The binder covers a largely hydrophobic patch on lymphocyte antigen 96, where β-strand residues and neighbouring loops offer nonpolar side chains, exposed backbone and some positive charge. It is an 88-residue minibinder that lays two helices across this surface. All structures and effects on binding described here are computed, not measured.

Target sequence: MLQIVFFSILFTFTFTESMKNDWTCNSQDAEITYSSCDAKKPIPIININPCLSWRKTRGNLSFYYVPRKDMKELYFNVHMELRSAIIVPKRKEVICRGVDDKYSFCRVLKGETINTTVPFSYSSLKFPKGLYIFIAEAFSGSTEDSMFCCNITLKLK

Starting binder: NDEGLSEPEKYFKKKAKNATEVLSELEDLRKDVKAKLAKAEKAGSPKVAEVAKQVAEVEDFINNVKATISEAKKQFEIAKNERLAAEN

Modelled complex:
């Protein structure tokens, strides 16, 4: 009993630290890393399984996060570049509207735990190879103070 | 040739060159996606709406990269004029 508790504590602590800012997904076709654009704001732990691949265009996105604000009225400001050329200029993407939302995490309150997996798919198109930089800054409602900021690097092989 | 250019001039010249290469690759992708759309339409495929959306997304990327090129060229000229004014 004492050994089980000790292993559980040690495993949880070690696992959390190894995953917080250096998540990497690597396949024949892609390498994905991410980090915070604001060191004072913890970012979600994100896992994509399987990693992006030309041959497999579907997978699951796992998402662990304890929000600093209610998830109601969640939106992102997103920006994407390919080899320094802007392919998506900064724009707002609404995820939670605060009413009739399809995602259960839209009802999560400040300080509650989100631990969910959602299916996703992506295009099988052979986009230009190279380094993609995707910046996503999450907001709740009309506040100017963000919940978190992710800098996501995708190397398309 | 970057000889005699200021650091801002070098930066914007390289940015315009890189974005021009990206544009060419996206234009090639547009050809491929439009061909896929035409095939899907002829076959009566249930994927027609999805492929048409992909064409629109690639067109949007192309337009944004064209804007990047135009802005980089404008910023290069501004940097060049600032250097020439400082030299006189």
């Amino acid at each position: 009993m004492l050994q089980i508790v000790f292993f559980s504590i040690l495993f949880t602590f070690t696992f959390t630290e190894s995953m917080k800012n250096d998540w990497t997904c690597n396949s024949q076709d892609a390498e994905i890393t991410y980090s915070s654009c604001d060191a004072k704001k913890p970012i979600p732990i994100i896992n994509i399984n399987p990693c992006l691949s030309w041959r497999k265009t579907r997978g699951n996105l796992s998402f662990y996060y304890v929000p600093r604000k209610d998830m109601k009225e969640l939106y992102f400001n997103v920006h994407m570049e390919l080899r320094s050329a802007i392919i998506v200029p900064k724009r707002k993407e609404v995820i939670c509207r605060g009413v009739d939302d399809k995602y259960s995490f839209c009802r999560v309150l400040k300080g509650e735990t989100i631990n969910t997996t959602v299916p996703f798919s992506y295009s099988s198109l052979k986009f230009p190879k190279g380094l993609y930089i995707f910046i996503a800054e999450a907001f709740s409602g009309s506040t100017e103070d963000s919940m978190f900021c992710c800098n996501i690097t995708l190397k398309l092989k | 040739n970057d000889e005699g250019l200021s650091e801002p001039e070098k930066y914007f010249k390289k940015k315009a060159k890189n974005a021009t290469e990206v544009l060419s690759e996206l234009e090639d992708l547009r050809k491929d996606v439009k061909a896929k759309l035409a095939k899907a339409e002829k076959a009566g495929s249930p994927k027609v709406a999805e492929v048409a959306k992909q064409v629109a997304e690639v067109e949007d990327f192309i337009n944004n990269v064209k804007a990047t090129i135009s802005e980089a060229k404008k910023q290069f000229e501004i940097a060049k004029n600032e250097r020439l004014a400082a030299e006189n």

On the binder's helix 1, Val22 rests against target Leu82, Arg83 and Ala85, and Glu25 forms a salt bridge with that arginine. Binder Leu26, Leu29, Val33 and Lys36 follow the target loop carrying Leu125, Phe127 and Pro128. On helix 2, Gln54 reaches the same loop, while Phe61, Asn64, Val65 and Thr68 line the target from Ala85 to Pro89. Each trial makes two swaps in the best design so far.

## Trial 1: Glu25 and Val65

Glu25 to Asn with Val65 to Ile greatly reduces predicted binding. Glu25 pairs with target Arg83 and Val65 touches target Ala85, but the variant has no reliable placement. Losing the negative charge is a plausible cause, though the bulkier isoleucine may contribute.

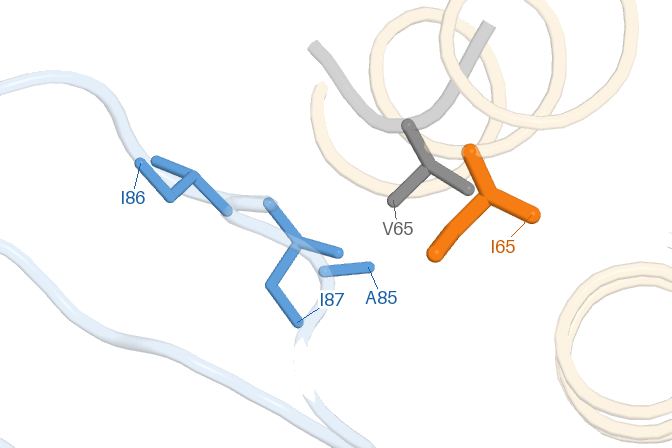
Val65 to Ile near target Ala85, Ile86 and Ile87, with the old side chain gray, the new one orange and target residues blue. Dashes in these pictures mark polar contacts in a single prediction; the discussion ignores those that don't recur across predictions.

## Trial 2: Leu29 and Lys36

Swapping Leu29 to Tyr and Lys36 to Phe is expected to hurt badly. Tyrosine extends leucine's contact with target Phe127 to Lys126 and Pro128, while position 36 stays against target Leu125. These contacts do not explain the loss: touching more residues need not mean fitting better.

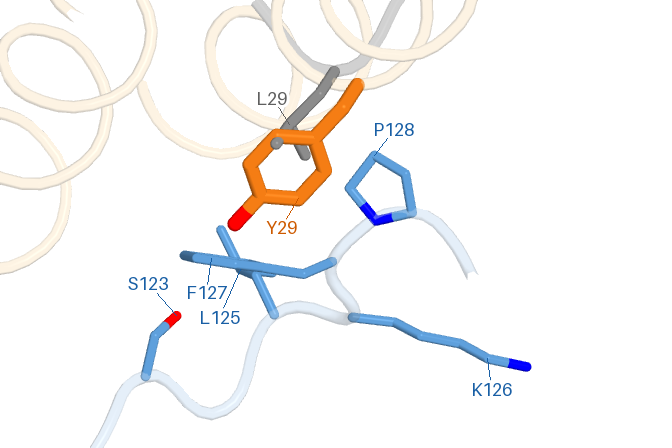
Leu29 to Tyr beside target Leu125, Lys126, Phe127 and Pro128.

## Trial 3: Val22 and Gln54

With Val22 to Ile and Gln54 to Glu, predicted binding is essentially unchanged. Ile22 keeps target Leu82 and Arg83, but both it and binder Val65 lose target Ala85. Glu54 stays on target Leu125 and adds a hydrogen bond to Ser123. Gains and losses may cancel, and the starting design is retained.

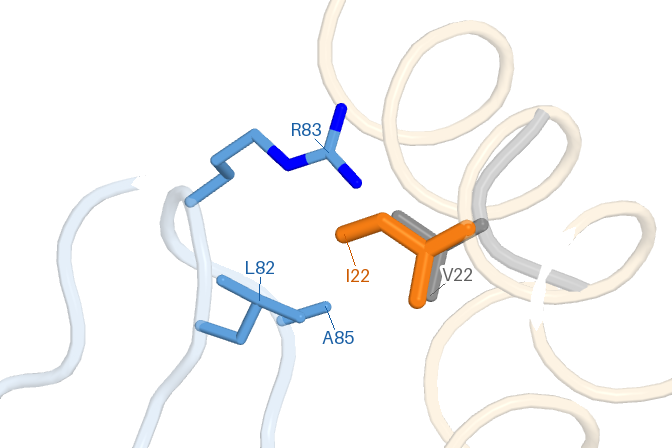
Val22 to Ile near target Leu82, Arg83 and Ala85, with the old binder overlaid on the new pose.

## Trial 4: Glu25 and Phe61

Glu25 to Asp with Phe61 to Trp improves predicted binding. The shorter acid preserves the salt bridge to target Arg83 and the contact with Pro128. Tryptophan keeps target Ile87 and Phe127 and trades Val88 for Met80, so its larger ring may fill this hydrophobic area better.

Elsewhere, binder Glu57 gains a salt bridge to target Arg91, while Gln54 eases off target Leu125, and Val65 and Thr68 leave target Ala85. Neither swap can be credited alone, and both enter the best design so far.

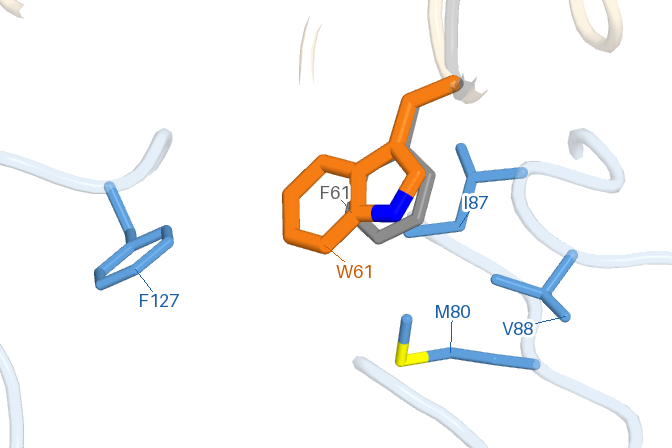
Phe61 to Trp among target Met80, Ile87, Val88 and Phe127, with the old binder overlaid on the new pose.

## Trial 5: Glu57 and Thr68

Changing Glu57 to Asp and Thr68 to Ile makes the design less likely to bind, by the model. Ile68 settles against target Ile86, which threonine only grazes, and Trp61 picks up target Val88. However, Asp57 loses the bridge to target Arg91, probably because it is one carbon shorter, and this may outweigh the added packing.

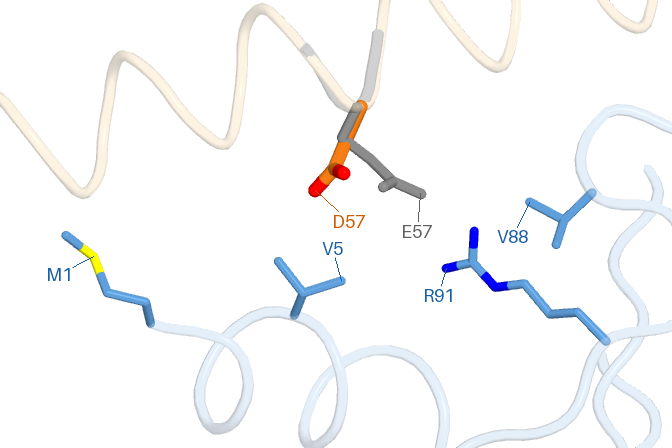
Glu57 to Asp with target Met1, Val5, Val88 and Arg91.

## Trial 6: Glu21 and Leu26

Glu21 to Asn and Leu26 to Arg together reduce predicted binding sharply. Beforehand, Glu21 just brushes target Arg83, as Leu26 does target Ile87 and Pro128. Afterwards, the model cannot settle on a pose. Removing an acid and adding a base may be unfavourable near an arginine and a nonpolar patch.

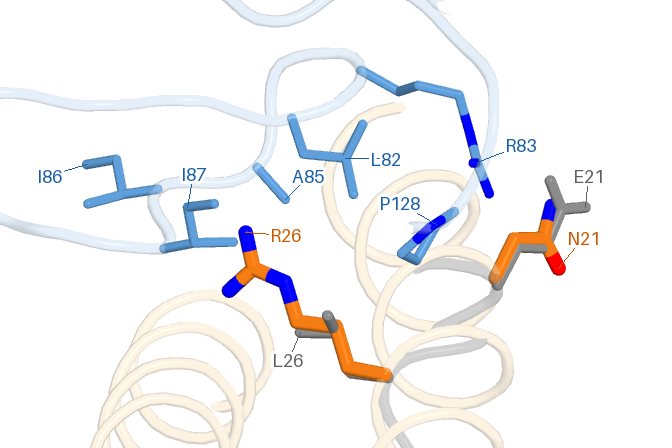
Leu26 to Arg and Glu21 to Asn, overlaid on the earlier pose, near target Arg83, Ile87 and Pro128.

## Trial 7: Ala40 and Trp61

The pairing of Ala40 to Leu with Trp61 to Met is expected to hurt. Position 40 makes no lasting target contact in either form. Met61 keeps target Ile87 and Phe127 but loses Met80, and binder Glu57 and Asp60 both lose salt bridges to target Arg91. A flexible methionine may seat helix 2 less well than a broad, rigid ring.

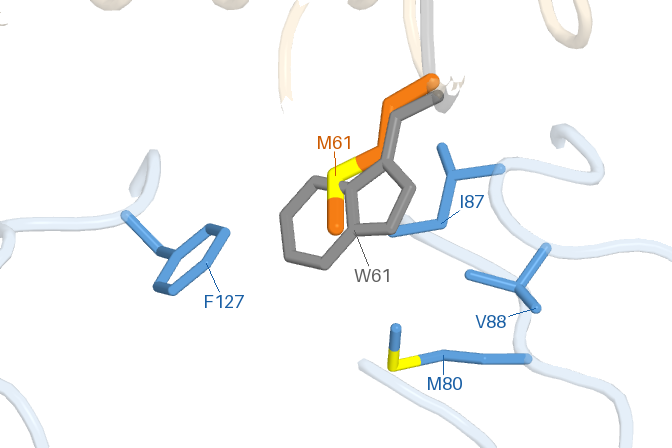
Trp61 to Met among target Met80, Ile87, Val88 and Phe127.

## Trial 8: Asp25 and Lys53

After Asp25 to Tyr and Lys53 to Tyr, the design is far less likely to bind, by the model. No dependable pose emerges. Lys53 only skims target Met1, whereas Asp25 pairs with target Arg83, so replacing that small acid with a neutral ring is the likelier cause.

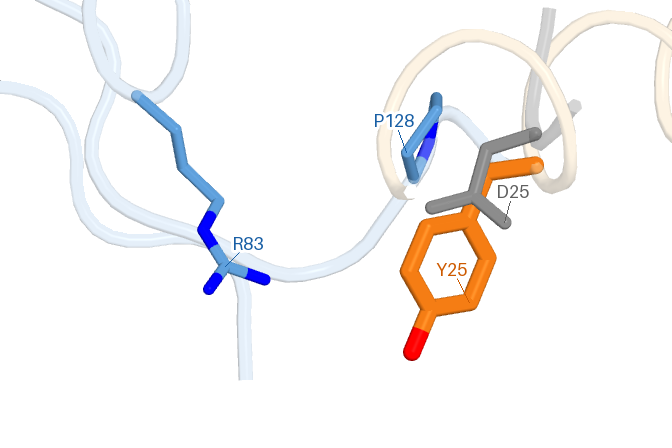
Asp25 to Tyr beside target Arg83 and Pro128.

## Trial 9: Lys53 and Asp60

Lys53 to Ser with Asp60 to Asn leaves predicted binding about the same. Serine gives up the faint contact with target Met1, and neutral Asn60 loses the bridge to target Arg91, only grazing it and Ile87. That bridge seems dispensable, perhaps because binder Glu57 remains available. Neither swap is kept.

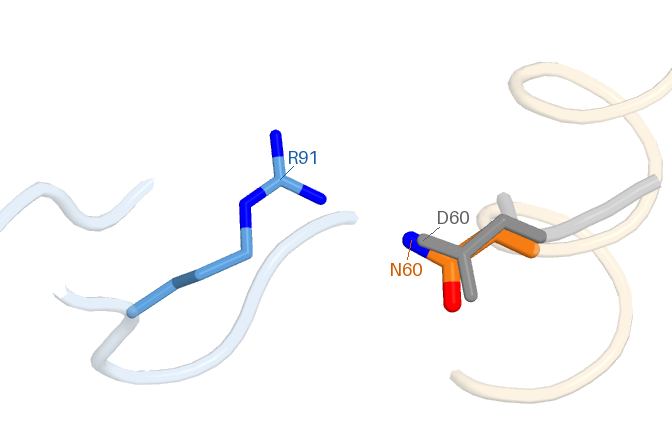
Asp60 to Asn beside target Arg91.

## Trial 10: Gln54 and Val65

Swapping Gln54 to Asn and Val65 to Leu makes little difference to predicted binding. Asn54 drops marginal contacts with target Ser123 and Leu125, and Leu65 lies against target Ile87 as valine now does. The main contacts appear undisturbed, and the best design so far stands.

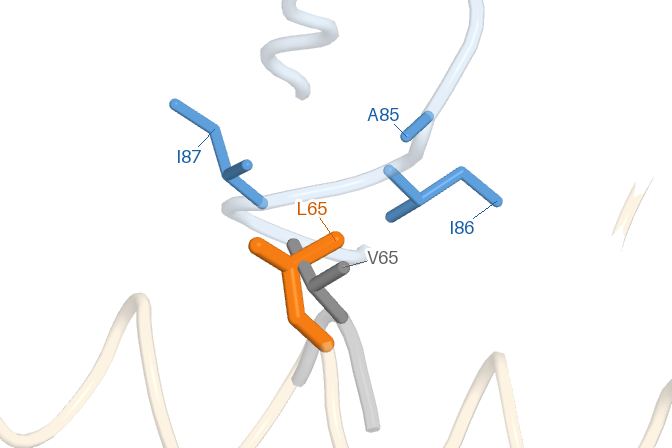
Val65 to Leu near target Ala85, Ile86 and Ile87.

## Trial 11: Leu26 and Thr68

Leu26 to Val with Thr68 to Phe is expected to help. Position 26 stays in light contact, now with target Leu82 and Pro128 instead of Ile87 and Pro128. Where threonine hardly reaches target Ile86, Phe68 covers both Ala85 and Ile86. Burying this nonpolar strand surface may explain the gain, although the swaps are not tested separately. Both are carried forward.

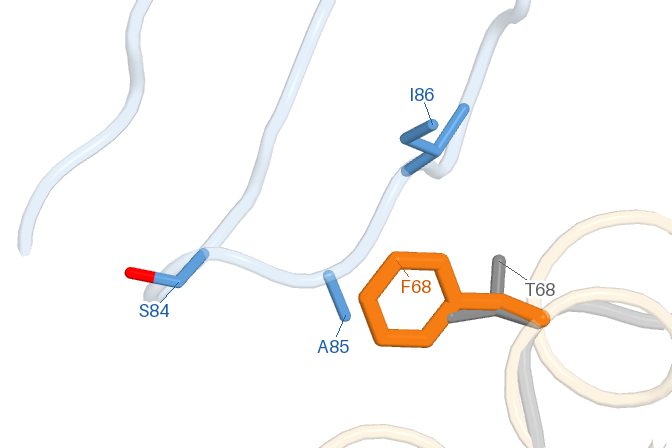
Thr68 to Phe beside target Ser84, Ala85 and Ile86.

## Trial 12: Val26 and Asp60

With Val26 to Trp and Asp60 to Ile, predicted binding is much reduced. Trp26 presses against target Phe127, Pro128 and Tyr132, while Ile60 loses the bridge to target Arg91. The binder shifts: Gln54 and Trp61 gain target Leu125 and Val88 respectively, but Val22 loses target Ala85 and Lys36 its hydrogen bond to target Ser123. The large ring may be levering the binder out of position.

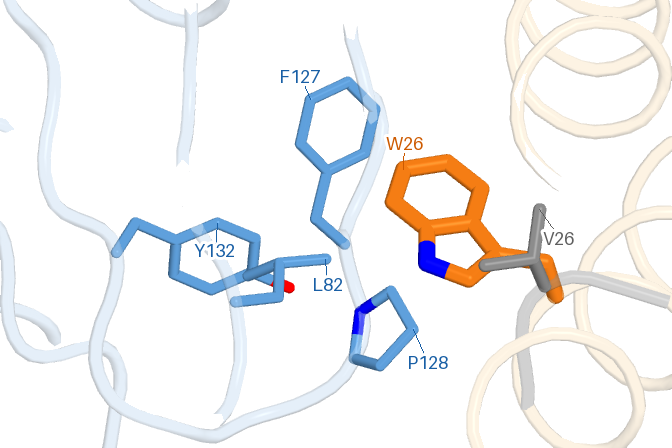
Val26 to Trp among target Leu82, Phe127, Pro128 and Tyr132.

## Trial 13: Val22 and Trp61

Val22 to Asn plus Trp61 to Leu makes binding much less likely, by the model. The variant cannot be placed with confidence. Asparagine is polar where valine meets target Leu82, Arg83 and Ala85, and leucine offers less surface than tryptophan to target Met80, Ile87 and Phe127. Either change could be responsible.

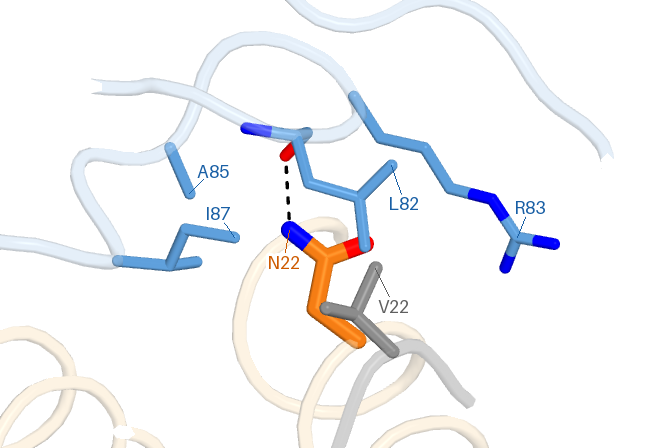
Val22 to Asn near target Leu82, Arg83, Ala85 and Ile87.

## Trial 14: Leu29 and Asn64

Changing Leu29 to Lys and Asn64 to Leu is expected to hurt severely, and leaves the pose uncertain. Lysine brings charge to a position lying against nonpolar target Leu125, Phe127 and Pro128. Leucine's side chain cannot reproduce the hydrogen bond from Asn64 to the backbone of target Ile87. Both mismatches may matter.

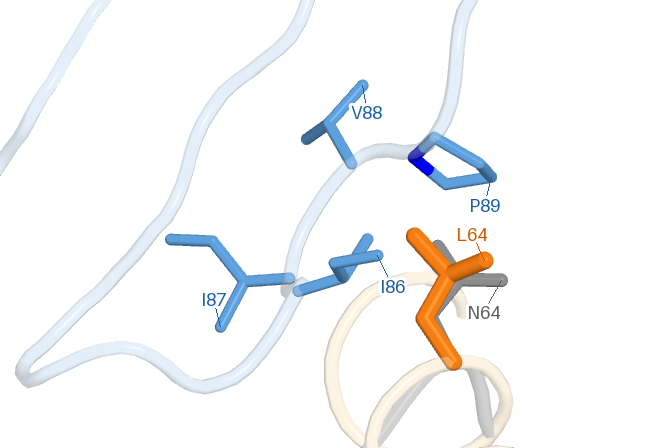
Asn64 to Leu, overlaid on the earlier pose, along target Ile86, Ile87, Val88 and Pro89.

## Trial 15: Val22 and Asp25

Val22 to Leu with Asp25 to Trp cuts predicted binding steeply, and no trustworthy complex forms in the model. Both original residues touch target Arg83. The swaps add bulk there and remove the arginine's charge partner, so crowding and the lost salt bridge are both candidates.

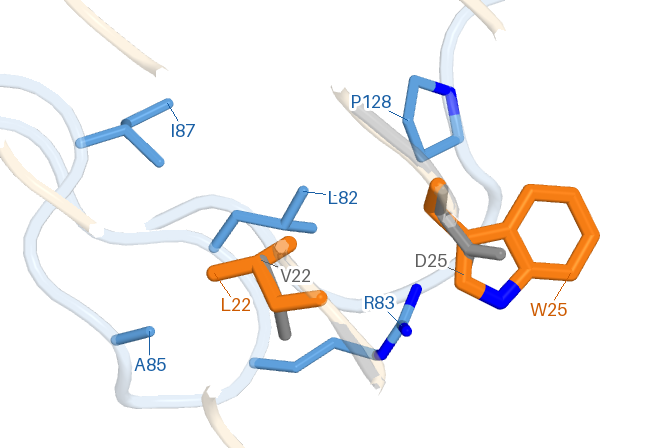
Val22 to Leu and Asp25 to Trp, overlaid on the earlier pose, near target Leu82, Arg83, Ala85 and Pro128.

## Trial 16: Asp25 and Asn64

When Asp25 to Trp accompanies Asn64 to Met, predicted binding is again greatly reduced, with no reliable pose. The new side chains can supply neither the bridge to target Arg83 nor asparagine's bond to the target Ile87 backbone. Hydrophobic bulk seems a poor substitute for these polar links.

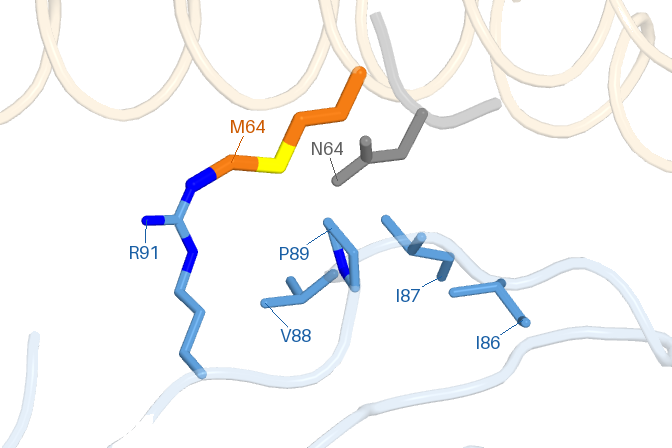
Asn64 to Met near target Ile86, Ile87, Val88 and Pro89.

## Trial 17: Asp25 and Val65

Asp25 to Val and Val65 to Phe leave the design far less likely to bind, by the model. Its placement is unresolved. Phenylalanine may crowd target Ile87, where Val65 rests. But position 25 again loses its charge beside target Arg83, this time without much added bulk, suggesting that the acid itself matters.

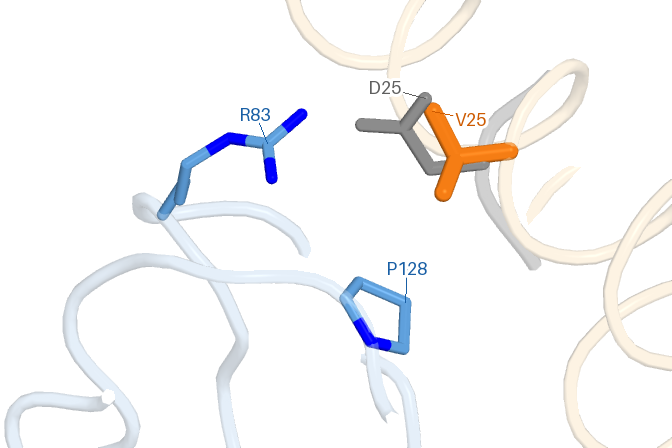
Asp25 to Val, overlaid on the earlier pose, beside target Arg83 and Pro128.

## Trial 18: Glu21 and Val22

Glu21 to Ile with Val22 to Ile is expected to hurt greatly. Position 21 still grazes target Arg83, and Ile22 keeps target Leu82 and Arg83 while losing Ala85. The contacts alone explain little, since Ile22 is tolerated in trial 3, in a different background. Glu21 may provide a longer-range attraction to the arginine.

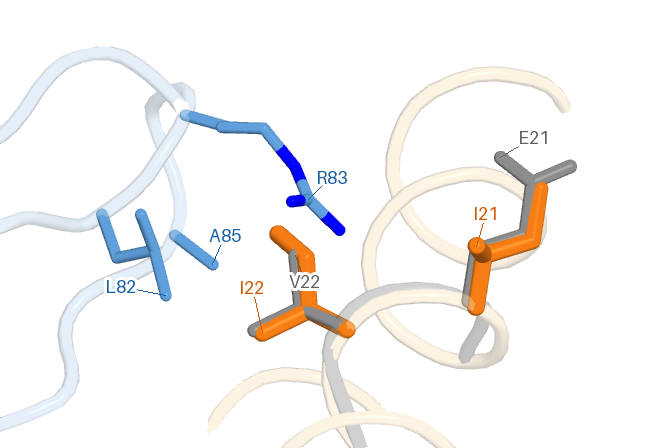
Val22 to Ile and Glu21 to Ile near target Leu82, Arg83 and Ala85, with the old binder overlaid on the new pose.

## What this target wants

The best design overall comes from trial 11 and carries Glu25 to Asp, Leu26 to Val, Phe61 to Trp and Thr68 to Phe. Its predicted binding is much improved over the start, and its interface is modelled with confidence.

Final binder: NDEGLSEPEKYFKKKAKNATEVLSDVEDLRKDVKAKLAKAEKAGSPKVAEVAKQVAEVEDWINNVKAFISEAKKQFEIAKNERLAAEN

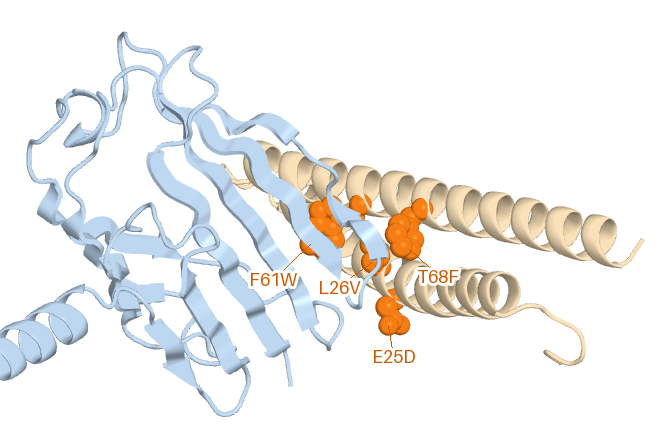
The final complex, with the target pale blue, the binder pale orange and side chains that differ from the start as orange spheres.

On helix 1, the predictions favor an acid at position 25 facing target Arg83, a compact valine at 22 against target Leu82 and Ala85, and leucine at 29 on target Leu125, Phe127 and Pro128. Binder Val33 and Lys36 extend this face to target Leu125 and Ser123.

On helix 2, they favor tryptophan at 61 across target Met80, Ile87 and Phe127, asparagine at 64 bonding to the target Ile87 backbone, and phenylalanine at 68 over target Ala85 and Ile86. Valine or leucine suits position 65. Of the binder acids facing target Arg91, Glu57 appears more important than Asp60.

Because the swaps come in pairs, each preference is an inference. Taken together, the predictions argue against removing the acids near target Arg83, putting large rings or positive charges at binder positions 26 and 29, shrinking Trp61, or making Asn64 nonpolar.